Scientist: A methionine stands out at this site, on a target helix where the fourth helix and tail of an 87-residue minibinder meet. The target is a bacterial GST N-terminal domain-containing protein.

Target: MVQLLENDILTKEVLDWTGVHLFHFIGSSCSQKARVFMNVKGIEWESHPINLGNGENYSEYYLGINPRGLVPTLVLDGEVHIESNDILTLLDGRFPDNKLIPRGMENKMAELLHHEDDLHMDLRTITFRFTQPRGKEPRSKDTLENYRNRGTGTVRGEKDAHKDVELNFWETAASTGITDEAVRLSASKFKETLDGLADRLVQSKYLFGDDITILDVAWVIYVNRLVRCGYPLERLHPTINEWFWPLRNRPDFDQELQVSPEMQKAVDDHHAQQKKEGRTLVDVAEL

Starting binder: MFKKEVIEELKKIAEEVRGESPEASKAIEELVKSVEKDGDDILKRMEKAEILAVKLKPPHAKRLRIALEILIQEYYAAHGMSNLGLQ

Colleague: Every structure and outcome here reflects how a prediction model sees the interface, and none is a laboratory measurement.

Scientist: With the start as our working design, what does V54→L/L84→F do?

Colleague: It is far inferior by the score. Binder V54, in helix 3, rests against target E46, and tail residue L84 against that methionine, M263. With both enlarged, the model cannot place the binder reliably.

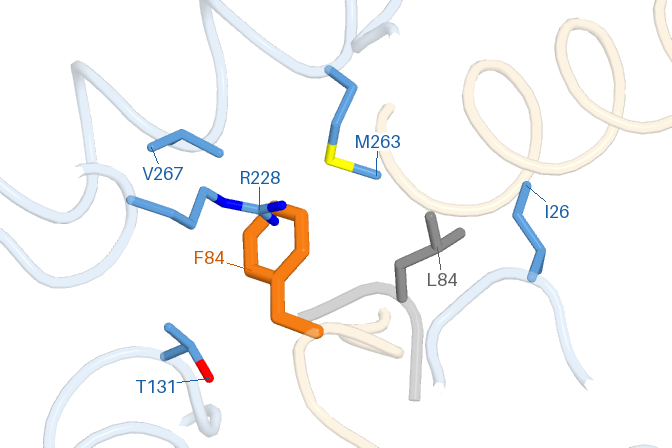
L84→F overlaid on the earlier pose near target I26 and M263, with the old side chain gray, the new orange and target residues blue. Here and below, any dashes link polar atoms that lie close in one sampled model; a bond that most other predictions lack is treated as absent in the text.

Scientist: And M1→R/R65→N/L86→I?

Colleague: That is predicted to be strongly deleterious. Binder M1 only grazes target E262, but R65 in helix 4 forms a salt bridge with target E256, and tail residue L86 lies against target G27, T127 and R225. Asparagine cannot keep that charge pair, which may be partly why no clear pose emerges.

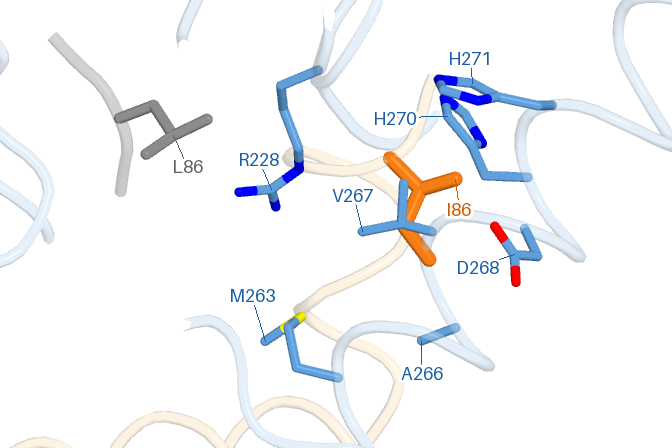
L86→I overlaid near target R228, M263 and V267.

Scientist: What about K62→Y/I72→L/L86→I?

Colleague: It underperforms badly in silico. Binder K62, in helix 4, hydrogen-bonds to target N39 and Q255, while I72 hardly reaches target I26. A rigid tyrosine may miss lysine's partners, but the variant's placement is too uncertain to tell.

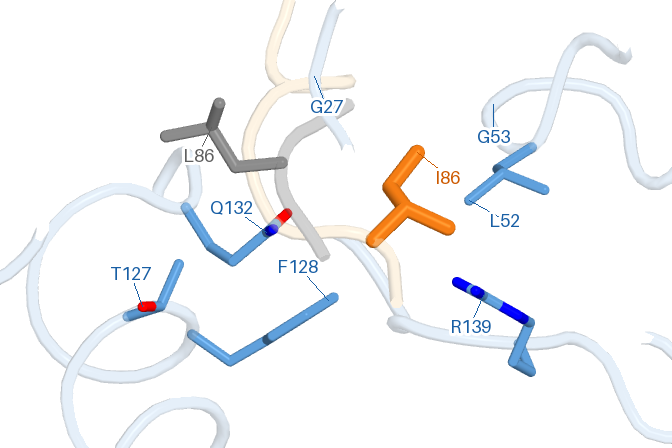
L86→I overlaid near target G27, T127 and F128.

Scientist: How does A77→L/L86→V fare?

Colleague: By the model, it is much less likely to bind. The binder's small A77 sits against target E262 and M263. Leucine could crowd that spot, while valine shortens the tail side chain. No dependable pose distinguishes these explanations.

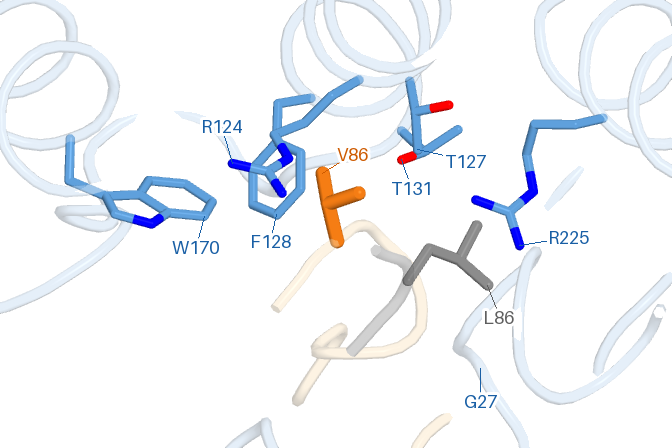
L86→V overlaid near target G27, T127 and R225.

Scientist: Suppose the trial is E50→F/Q73→F/Q87→E?

Colleague: The set is predicted to be very damaging. Binder E50 leans on target P49, Q73 hydrogen-bonds to the target backbone at Q258 and S260, and Q87 uses its backbone to bond with target S29 and R225. The variant has no settled pose, perhaps partly because phenylalanine cannot replace Q73's hydrogen bonds.

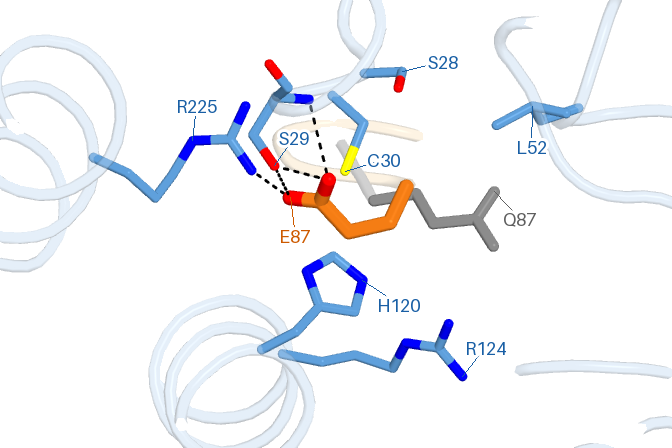
Q87→E beside target S29, L52 and R225.

Scientist: And R65→E/L86→H?

Colleague: By the score, it is greatly inferior. Reversing binder R65's charge could ease repulsion from target R35, but would set an acid against target E256. Histidine also makes the tail more polar. Both remain inferences, since the binder's position is unresolved.

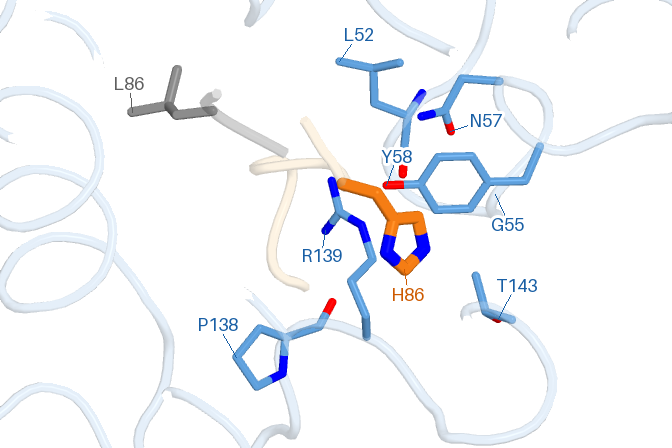
L86→H overlaid near target L52, P138 and R139.

Scientist: What happens with K62→M/Y76→F?

Colleague: Binding becomes far less likely, by the model. Methionine lacks the amine that binder K62 offers target N39 and Q255. Binder Y76, which just brushes target N51 and M263, loses its hydroxyl. Either polar group might matter, and no reliable pose shows which.

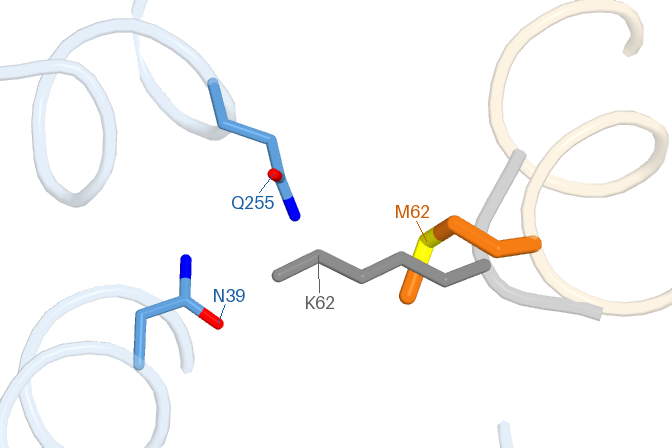
K62→M beside target N39 and Q255.

Scientist: What about E47→R/V54→L/L84→F?

Colleague: It far outperforms the start in silico and becomes the working design. Binder E47, in helix 3, has no consistent partner, whereas R47 forms a salt bridge with target E56 and hydrogen-bonds to the backbone of target P49. L54 keeps target E46 and adds H48, while F84 keeps target M263 and adds I26 and G27.

Only E47→R separates this from the first trial, so arginine makes the difference in this background, plausibly by anchoring helix 3. Whether the other substitutions help is untested.

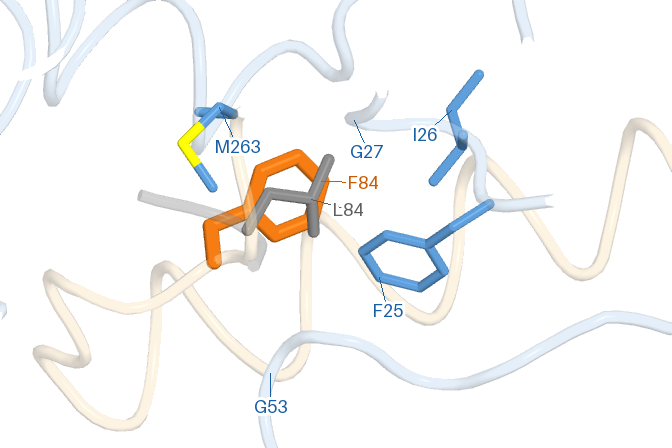
L84→F near target I26, G27 and M263, with the old binder superimposed.

Scientist: From there, what does E69→D/Q73→E/L86→T do?

Colleague: It is predicted to be highly deleterious. Binder E69 touches target I26 near the acidic E256, and aspartate keeps the charge with less reach. Glutamate at binder position 73 cannot donate a hydrogen bond to the target backbone, while L86 has only glancing contacts to lose here. The model finds no convincing arrangement.

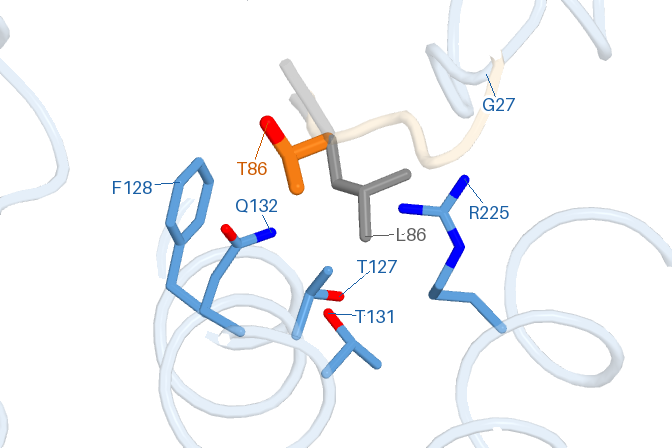
L86→T beside target G27, F128 and R225.

Scientist: And E50→T/R65→H/S82→W?

Colleague: This one is much inferior by the score. The binder shifts: position 50 moves from target P49 to Q255, and tail position 82 from target Q132 to E262. H65 meets target P251 and Q255 in place of arginine's bridge to E256. Binder R47 also loses its salt bridge, so the new contacts seem poor compensation.

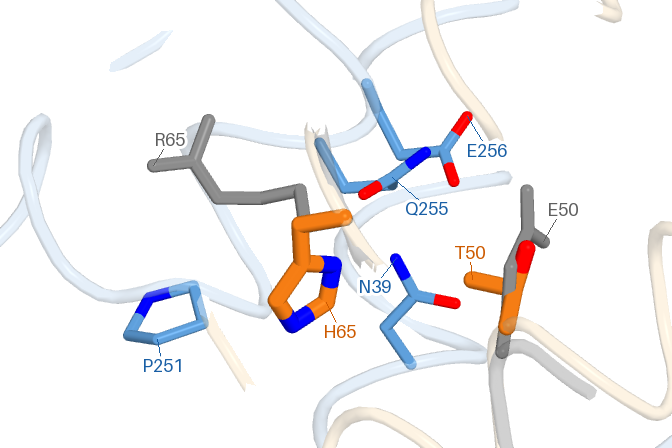
R65→H/E50→T near target P251, Q255 and E256, with the old binder superimposed.

Scientist: How does L54→F/E74→H compare?

Colleague: In silico, it underperforms by a wide margin. Binder position 54 leaves target E46 and H48 for H24, R35, W45 and S47. In helix 4, H74 bonds to target E262 but lacks glutamate's bond to S260. The pose moves, possibly to fit the phenyl ring, and binder K62 loses its bond to target Q255.

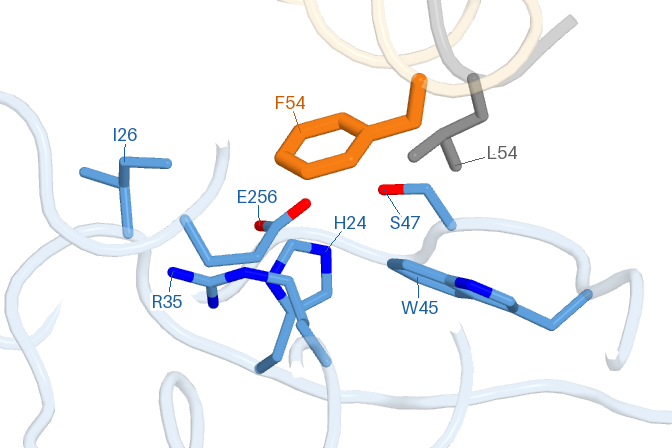
L54→F near target H24, R35 and W45, with the old binder superimposed.

Scientist: What about I70→F/N83→V?

Colleague: The pair is predicted to be beneficial, and both join the working design. In helix 4, F70 covers target Q258 and S260, as isoleucine does. Tail position 83 trades a hydrogen bond to the backbone of target G53 for packing against F25, G27 and M263, a largely nonpolar patch that should suit valine. Binder E74 loses its hold on target S260. Neither substitution can be credited alone.

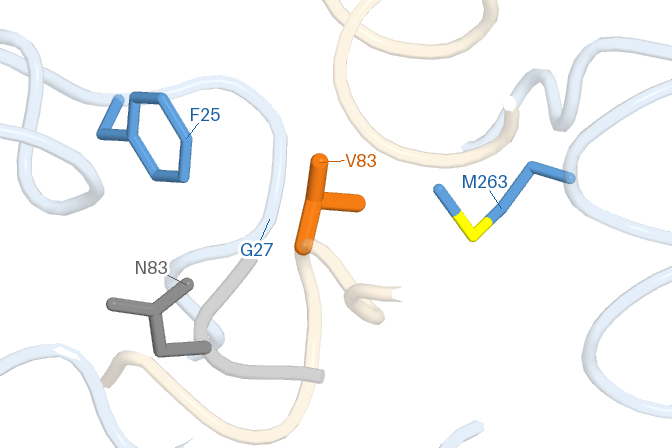
N83→V near target F25, G27 and M263, with the old binder superimposed.

Scientist: And L54→R/A77→M?

Colleague: That variant is much less likely to bind, by the model. Binder R54 keeps target E46 but swaps H48 for S47, with no salt bridge appearing. M77 retains alanine's partners, target E262 and M263. Binder F2, K3 and P58 lose contacts, suggesting that the longer side chains disturb the fit.

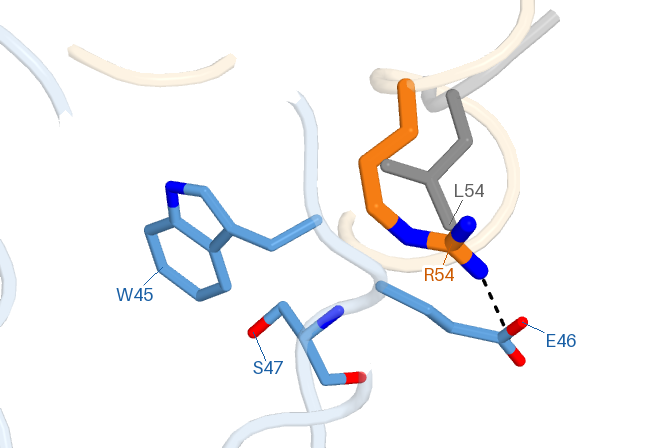
L54→R near target W45, E46 and S47, with the old binder superimposed.

Scientist: What does P58→V/Q73→L/Q87→H do?

Colleague: It is predicted to be severely damaging. Binder V58 touches target E44 as proline does, and H87 settles against target H120 and R124, which glutamine only skims. L73 preserves the packing but loses the hydrogen bonds to the target backbone at Q258 and S260, a plausible cause though not an isolated one.

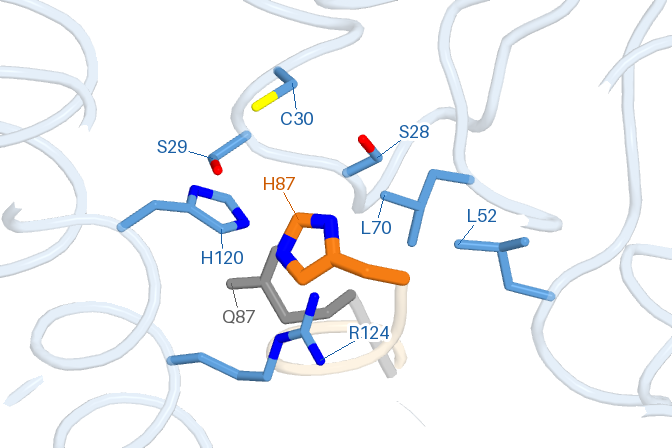
Q87→H beside target S29, H120 and R124.

Scientist: Which design ranks highest overall?

Colleague: The one carrying E47→R/V54→L/I70→F/N83→V/L84→F. It is far superior to the start by the score, with a confidently predicted interface.

Its sequence: MFKKEVIEELKKIAEEVRGESPEASKAIEELVKSVEKDGDDILKRMRKAEILALKLKPPHAKRLRIALEFLIQEYYAAHGMSVFGLQ

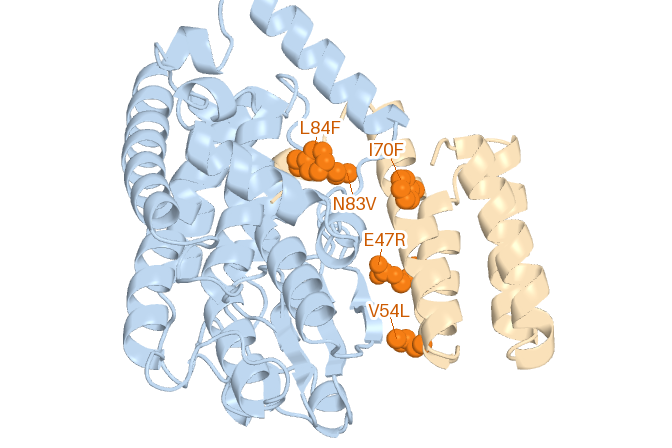
The final complex, with the target pale blue, the binder pale orange and side chains that differ from the start as orange spheres.

Scientist: So what does this target want from a binder?

Colleague: The predictions favor polar anchors on the helices and a hydrophobic tail. Binder R47, paired with target E56, has the clearest support. They also favor keeping K62 for target Q255, R65 for target E256, and Q73's amide for the target backbone at Q258 and S260.

For packing, they favor leucine at binder position 54 and a small residue at 77, and they accommodate phenylalanine at 70. In the tail, V83 and F84 gather around target G27 and M263, while L86 lies on target F25, L52 and P138.

They disfavor removing the polar anchors, putting phenylalanine or arginine at 54, enlarging A77 or replacing L86, although each of those warnings rests on substitutions made in combination.